Side-chain swaps in an antibody Fv against a bacterial DUF892 family protein

The binder, an antibody Fv, covers a helical surface of a bacterial DUF892 family protein, where aromatic and aliphatic side chains lie beside a run of glutamates. Every structure and binding outcome described here is computed, and none is measured.

Target sequence: MNDTRSQLNSLLAYWLEHNVEHGAEFREWADKIAVEHADIAEQLRKAADKMAEADGHLNRAQQLLK

Starting design: VH: EVKLLESGGGLVKPGGSLKLSCTASGITYTPLGMSWVRQIPEKRLEWVASITSNGALYYPDSVAGRFTISRDNVRNILYLQMSSLRSEDTALYYCARLFSLKYWGQGTLVTVSS VL: DIVMTQAAFSNPVTLGTSASISCRSTKSLVFFFGIIELYWYLQKPGQSPQLLIYQLSNRASGVPNRFSSSGSGTDFTLRISRVEAEDVGVYYCAQSLLFRRTFGGGTKLEIK

The predicted pose of the binder on its target:
Amino acid sequence: MNDTRSQLNSLLAYWLEHNVEHGAEFREWADKIAVEHADIAEQLRKAADKMAEADGHLNRAQQLLK
Amino acid sequence: EVKLLESGGGLVKPGGSLKLSCTASGITYTPLGMSWVRQIPEKRLEWVASITSNGALYYPDSVAGRFTISRDNVRNILYLQMSSLRSEDTALYYCARLFSLKYWGQGTLVTVSS
Amino acid sequence: DIVMTQAAFSNPVTLGTSASISCRSTKSLVFFFGIIELYWYLQKPGQSPQLLIYQLSNRASGVPNRFSSSGSGTDFTLRISRVEAEDVGVYYCAQSLLFRRTFGGGTKLEIK
Repeated sequence: MNDTRSQLNSLLAYWLEHNVEHGAEFREWADKIAVEHADIAEQLRKAADKMAEADGHLNRAQQLLK
Repeated sequence: EVKLLESGGGLVKPGGSLKLSCTASGITYTPLGMSWVRQIPEKRLEWVASITSNGALYYPDSVAGRFTISRDNVRNILYLQMSSLRSEDTALYYCARLFSLKYWGQGTLVTVSS
Repeated sequence: DIVMTQAAFSNPVTLGTSASISCRSTKSLVFFFGIIELYWYLQKPGQSPQLLIYQLSNRASGVPNRFSSSGSGTDFTLRISRVEAEDVGVYYCAQSLLFRRTFGGGTKLEIK
């Protein structure tokens, strides 16, 4: 029981920070490619938006473990 | 292109305080997890503070209770408040992204000397 | 804290030959899902550190495939095939378990 909660807390912290950095990378690449391929840039920005929504749920899950 | 710029370093006496700043350009989304890492010239790197995207704070024992990382999410500025400074805190201080340390600034020099 | 240990100098190498840099940790760097939280950085003279390898074996963007990294949970090796003059600098290993990062002391790569 305590081991499960401790493991999940560590995983949520790792997942949240990992995902936030990847979402930022998607936006950075969208900016880089926007002039050459606006359609690819749009998809990367949409992916980053969806990751931000997922990050909200990961953050809430971590808060509920407290 | 993401660019990080540290500032606020300088000469200070032992026991003194300094507040470092790190600004970022090319980033439109905040908050991100961020870290401060220091380097004694031509010597080892040492992590000294982190703040996660959701505000959790981490410090090594060497600076715990003396250094405080914070950020202004509106202005997109990362800070390191240093107090009770010692000669061993003399170093070049870098800011970097938390997870990968992928982007590093050029550093700001803090010299603690009597 | 997890201590990361490196020798301060590599054996000098001839341009075009291979070099290896070792790193050891006092504790396992294995995280969930078999992820190994070992990182390599290169600091060229007069520059900030730059990321080379993340999570044991993944090359950062722009890093040539002549750089590779392998290891177990506590013993790690960075290998540089066909060393070039631009590879001169100090190589740091680091661990990043649970956001409490520690660095090795750095290994200086020297060319004969």

The prefixes H: and L: mark the binder's heavy and light chains, each numbered sequentially, and unprefixed residues belong to the target. At the start, the light chain's CDR-L1 loop covers Q7, L11, Y14 and W15, while the heavy chain lies mainly over E17 to E28 and also reaches N59 and Q62. Each variant is built on the best design so far, called the parent sequence.

1. H:L32F changes a CDR-H1 leucine resting on V20 and A24, and H:L98G removes a CDR-H3 side chain lying against E17. Incorporating both is predicted to boost affinity, and they are carried forward. H:F32 keeps V20 and A24 and adds E21, which H:G98 only grazes, while the H:R97 salt bridge to E28 disappears. The larger ring may use room freed by the glycine, although the two effects cannot be separated.

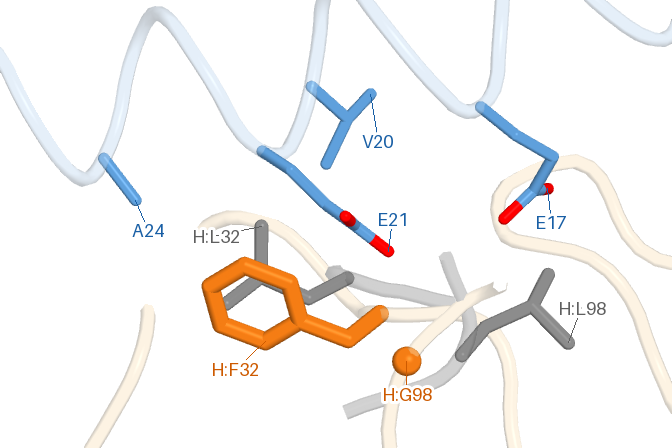
H:L32F and H:L98G near E17, V20, E21 and A24, with old side chains gray, new ones orange and target residues blue. In every panel, a dashed line is a polar contact in that particular model; the text counts only contacts that most of the models share.

2. L:F31I and L:F32Q replace CDR-L1 rings that cover S10, L11 and Y14, and Q7 and L11, respectively. L:Q55W replaces a CDR-L2 glutamine hydrogen-bonded to Y14. If these swaps go ahead, the parent sequence is expected to be much the better binder. L:I31 retains only Y14 and L:Q32 only L11. L:W55 gives up Y14 to hydrogen-bond with H18 and rest on H18 and H22, which apparently does not repay the losses.

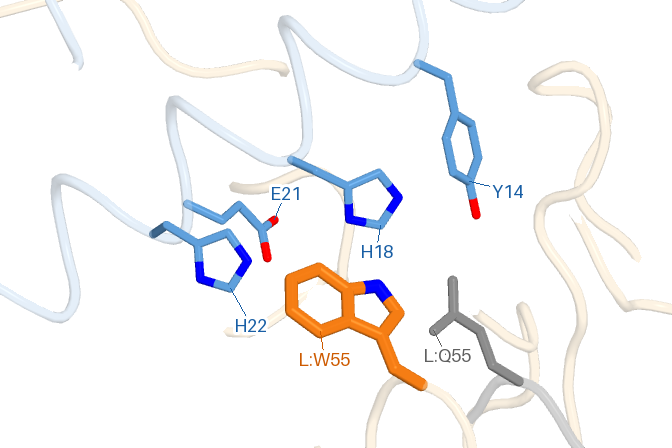
L:Q55W with Y14, H18, E21 and H22.

3. H:F32L restores leucine in place of the ring over V20, E21 and A24, and H:T52L changes a CDR-H2 threonine that contacts E17. Regarding the target, this variant is modelled as a worse binder than the parent sequence. H:L52 still meets E17, but H:L32 misses A24, and H:N54 loses its hydrogen bond to N59. Reduced coverage of the helix is a plausible cause.

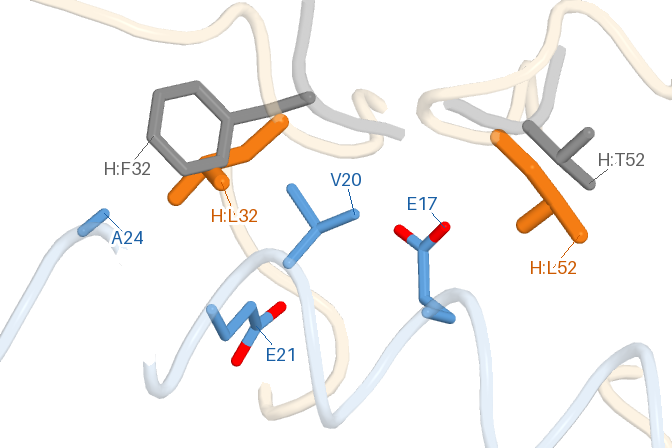
H:F32L and H:T52L with E17, V20, E21 and A24.

4. H:F99Y alters a CDR-H3 residue whose backbone hydrogen-bonds to E21. L:F33Y alters a ring on L11 and W15, and L:L98N a CDR-L3 leucine against S10. Incorporating the three is predicted to raise affinity, and they join the parent sequence. H:Y99 keeps the backbone bond and adds packing on E17 and H18, L:Y33 retains only L11, and L:N98 hydrogen-bonds to S10. An amide is a natural partner for a serine hydroxyl, but the credit belongs to the set.

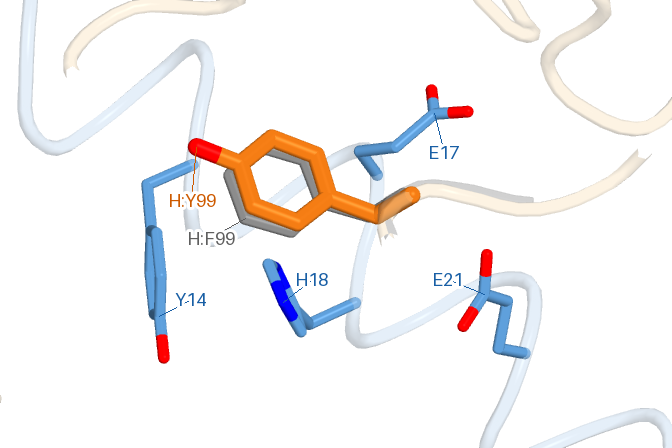
H:F99Y with Y14, E17, H18 and E21.

5. H:T52I replaces a threonine that now only brushes E17, and L:Q55I replaces the glutamine bonded to Y14. If the pair goes ahead, the parent sequence is predicted to remain by far the better binder. H:I52 packs against E17, while L:I55 scarcely reaches Y14 or H18. Isoleucine cannot hydrogen-bond through its side chain, and the missing bond to Y14 is a likely cost, as in variant 2.

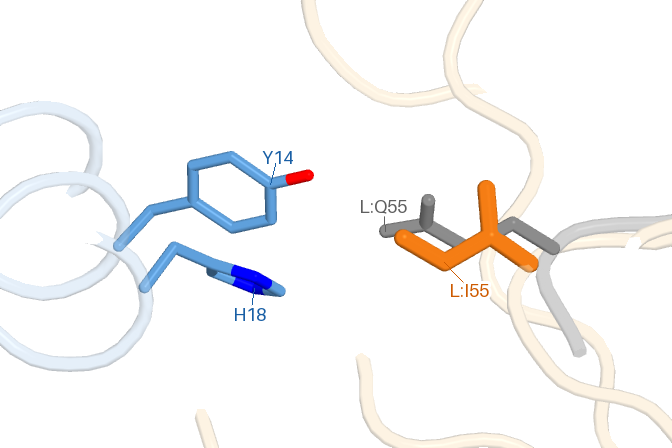
L:Q55I with Y14 and H18.

6. L:F31Y adds a hydroxyl to the ring over S10, L11 and Y14, and L:Y33W enlarges the ring on L11. This variant is modelled as a far worse binder than the parent sequence. L:Y31 keeps Y14 and hydrogen-bonds to the S10 backbone but leaves L11, and L:W33 makes only glancing contact with L11 and W15. L:E37 gains a bond to Y14, while L:N98 loses its bond to S10. The new polar contacts seem a poor exchange for nonpolar cover on L11.

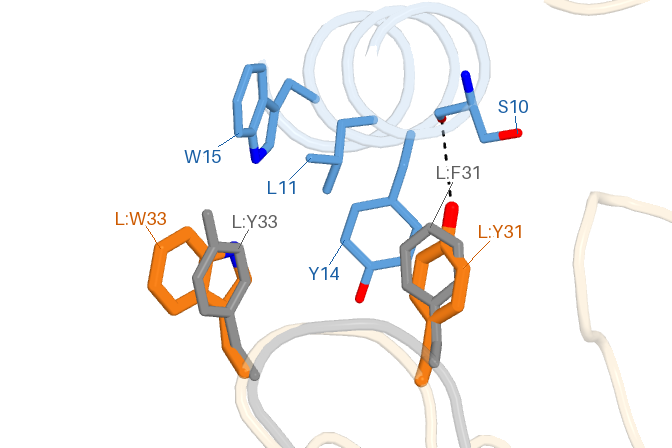
L:F31Y and L:Y33W with S10, L11, Y14 and W15.

7. H:Y29F takes the hydroxyl from a CDR-H1 ring lying on R27, and L:F99Y adds one to a CDR-L3 ring on A13 and E17. Incorporating them is expected to reduce affinity. H:F29 has no stable target contact, while L:Y99 keeps E17 and hydrogen-bonds to the A13 backbone. H:T28 picks up E28, but H:F32 leaves V20, and the bonds from the H:G33 backbone to E17 and from H:N54 to N59 break. This pattern suggests an unfavorable shift of the heavy-chain loops.

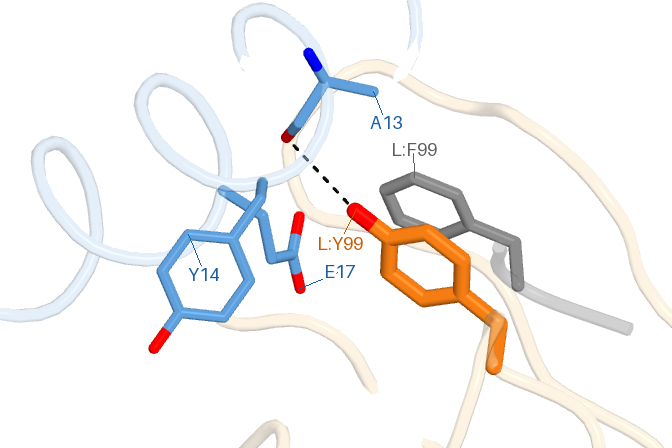
L:F99Y with A13, Y14 and E17.

8. H:F32Q replaces the ring on V20, E21 and A24, H:G33N the glycine whose backbone bonds to E17, and L:I35Y a CDR-L1 isoleucine on Y14. If these go ahead, the parent sequence is predicted to be the better binder. L:Y35 still packs on Y14, but H:Q32 keeps only E21, H:N33 loses the backbone bond, and L:N98 releases S10. Glutamine is probably a poor cover for the nonpolar V20 and A24, and asparagine may crowd the approach to E17.

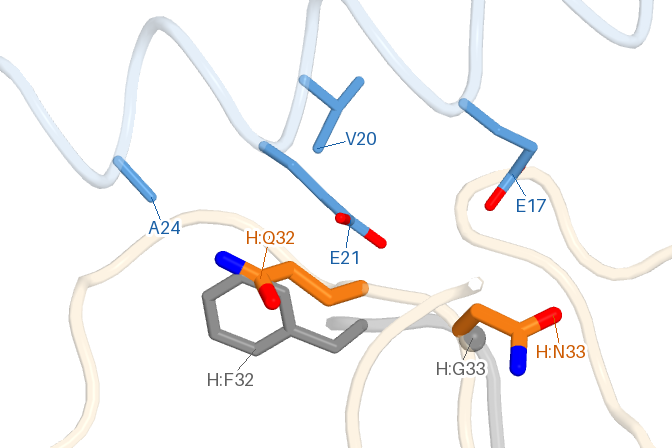
H:F32Q and H:G33N with E17, V20, E21 and A24.

9. H:T52L replaces the threonine at the edge of E17, and L:F32P the ring on Q7 and L11. The computed result is weaker binding than that of the parent sequence. H:L52 takes up packing on E17 as H:Y99 loses it, and L:P32 holds L11 alone. Proline lacks the reach of phenylalanine and may also constrain the loop.

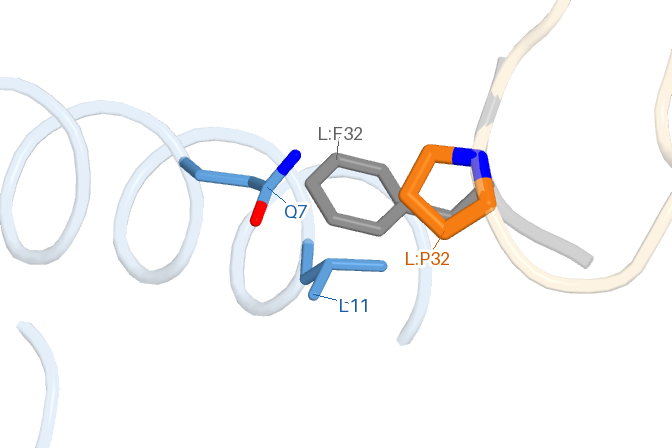
L:F32P with Q7 and L11.

10. L:F31I and L:F32H replace the neighboring rings that together span Q7, S10, L11 and Y14. Incorporating both is predicted to reduce affinity sharply. L:I31 touches only L11, while L:H32 keeps L11 and hydrogen-bonds to Q7. Here, as in variant 2, isoleucine covers just part of the patch, which suggests that L:31 needs a broad nonpolar face.

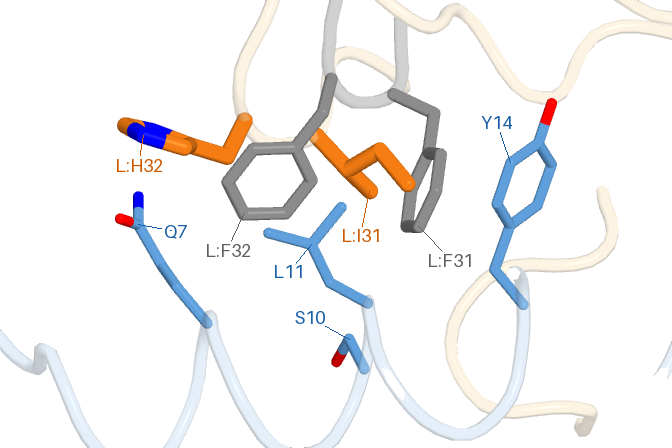
L:F31I and L:F32H with Q7, S10, L11 and Y14.

11. H:Y29Q and L:Y33H replace the tyrosines resting on R27 and L11, respectively. If they go ahead, the parent sequence is expected to bind better than the variant. H:Q29 makes no lasting contact, L:H33 merely skims L11 and W15, and the bond from L:N98 to S10 is lost. Glutamine offers no flat face for an arginine to lie against, and the smaller, more polar histidine probably suits a leucine less well.

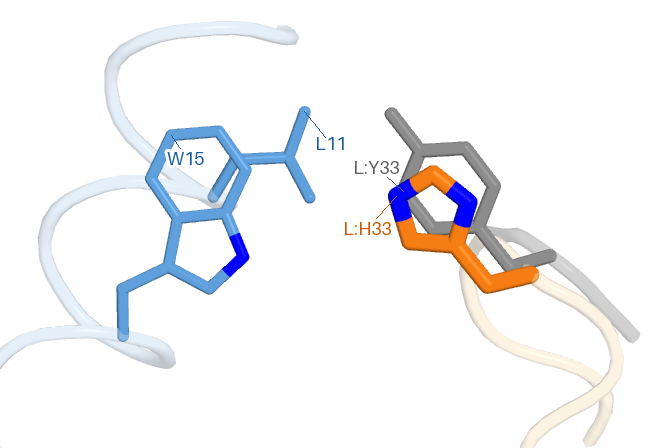
L:Y33H with L11 and W15.

12. H:T52K puts a positive charge in place of the threonine grazing E17, and L:Y33F returns the ring on L11 to phenylalanine. This variant is modelled as a worse binder than the parent sequence. L:F33 keeps L11, and H:K52 packs on E17 without forming a salt bridge. H:F32 moves from V20 toward E25 and E28, H:R97 regains its salt bridge to E28, and the H:G33 bond to E17 and H:N54 bond to N59 break. As in variant 7, displacement of the heavy chain may be the cost.

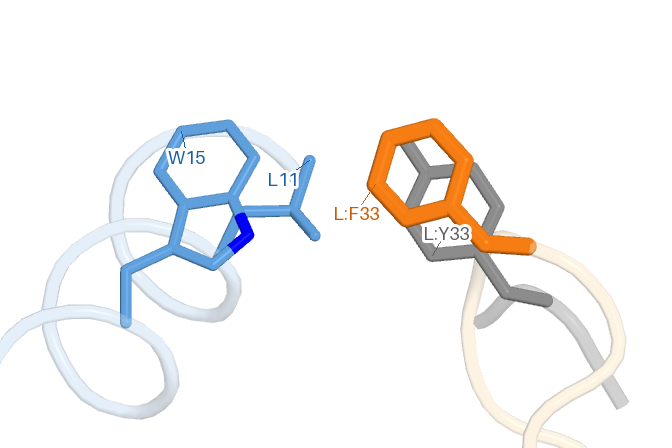
L:Y33F with L11 and W15.

13. H:T52L again replaces the threonine beside E17, and H:S53D changes a CDR-H2 serine that packs on V20 and bonds to E17 through both backbone and side chain. Incorporating the pair is predicted to lower affinity greatly. H:L52 packs on E17, and H:D53 keeps V20 and the backbone bond but loses the side-chain bond. The bonds to N59 and S10 also vanish. Repulsion is a likely reason, since a carboxylate replaces a hydrogen-bond donor next to a glutamate.

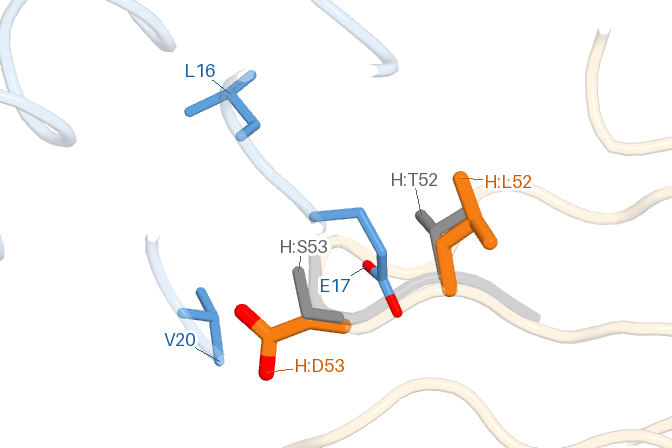
H:S53D and H:T52L with L16, E17 and V20.

14. H:F32M replaces the ring on V20, E21 and A24, H:Y58S a CDR-H2 tyrosine that just reaches A13, and L:F32A the ring on Q7 and L11. If all three go ahead, the parent sequence is predicted to stay the better binder. H:M32 holds only E21, H:S58 has no stable contact, and L:A32 hardly meets L11. The H:G33 bond to E17 and L:N98 bond to S10 are also lost. Removing the rings probably leaves too much nonpolar surface uncovered.

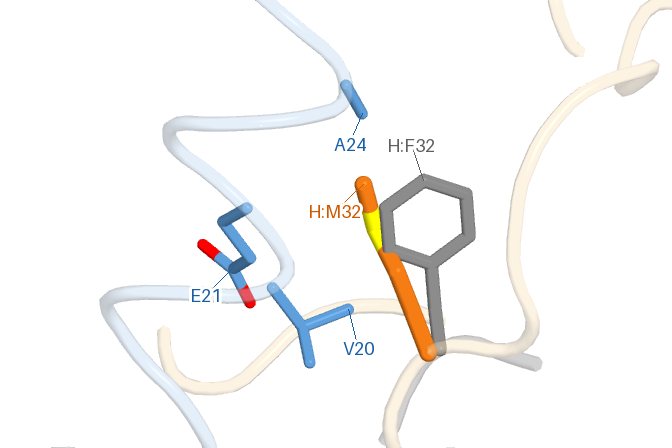
H:F32M with V20, E21 and A24.

15. H:T52L replaces the threonine that brushes E17, and H:S100A changes a CDR-H3 serine with no stable target contact. This variant is modelled as a better binder than the parent sequence, and both swaps are kept. H:L52 packs on E17, H:Y99 shifts its packing from E17 to E21, and L:F99 adds Y14. H:A100 remains clear of the target, so the contacts do not explain any part it plays. H:L52 makes the same contact in variants 3, 9 and 13, which suggests that their losses owe more to the accompanying swaps.

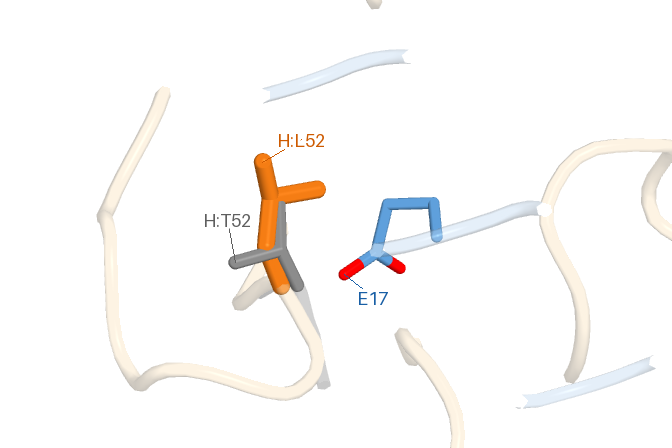
H:T52L with E17.

Variant 15 is the best design overall, carrying H:L32F, H:T52L, H:L98G, H:F99Y, H:S100A, L:F33Y and L:L98N. It is predicted to bind far better than the starting design, and its interface is modelled with confidence.

Final design: VH: EVKLLESGGGLVKPGGSLKLSCTASGITYTPFGMSWVRQIPEKRLEWVASILSNGALYYPDSVAGRFTISRDNVRNILYLQMSSLRSEDTALYYCARGYALKYWGQGTLVTVSS VL: DIVMTQAAFSNPVTLGTSASISCRSTKSLVFFYGIIELYWYLQKPGQSPQLLIYQLSNRASGVPNRFSSSGSGTDFTLRISRVEAEDVGVYYCAQSLNFRRTFGGGTKLEIK

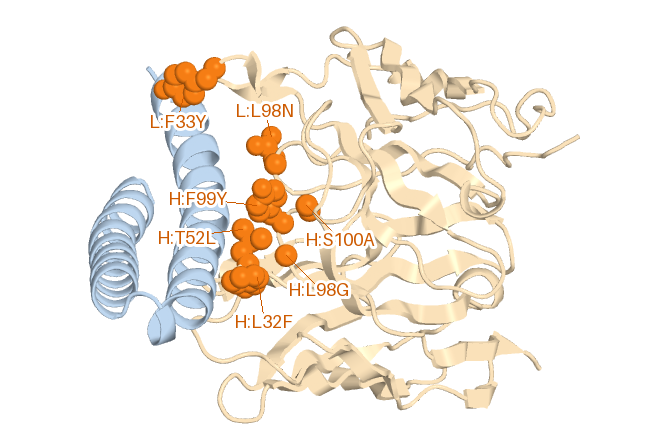
The whole final complex, with the target pale blue, the binder pale orange and side chains that differ from the start shown as orange spheres.

Because every variant combines swaps, the preferences at single positions are inferences. The predictions favor aromatic cover along the target's helix: phenylalanine at L:31 and L:32 over the patch formed by Q7, S10, L11 and Y14, tyrosine at L:33 on L11, and phenylalanine at L:99 across A13, Y14 and E17. On the heavy chain, they favor phenylalanine at H:32 over V20, E21 and A24, tyrosine at H:99 on H18 and E21, and tyrosine at H:29 on R27.

They also favor neutral hydrogen-bonding partners: L:Q55 for Y14, L:N98 for S10, H:N54 for N59 and Q62, and H:S53 and the H:G33 backbone for E17. Leucine at H:52 fits against E17 in a design with small residues at H:98 and H:100.

The predictions disfavor an acidic side chain beside E17, smaller or more polar replacements for the rings at L:31, L:32 and H:32, and loss of the glutamine that bonds to Y14. Contacts with E28 appear dispensable, and new hydrogen bonds tend not to compensate for uncovering L11, Y14 or V20.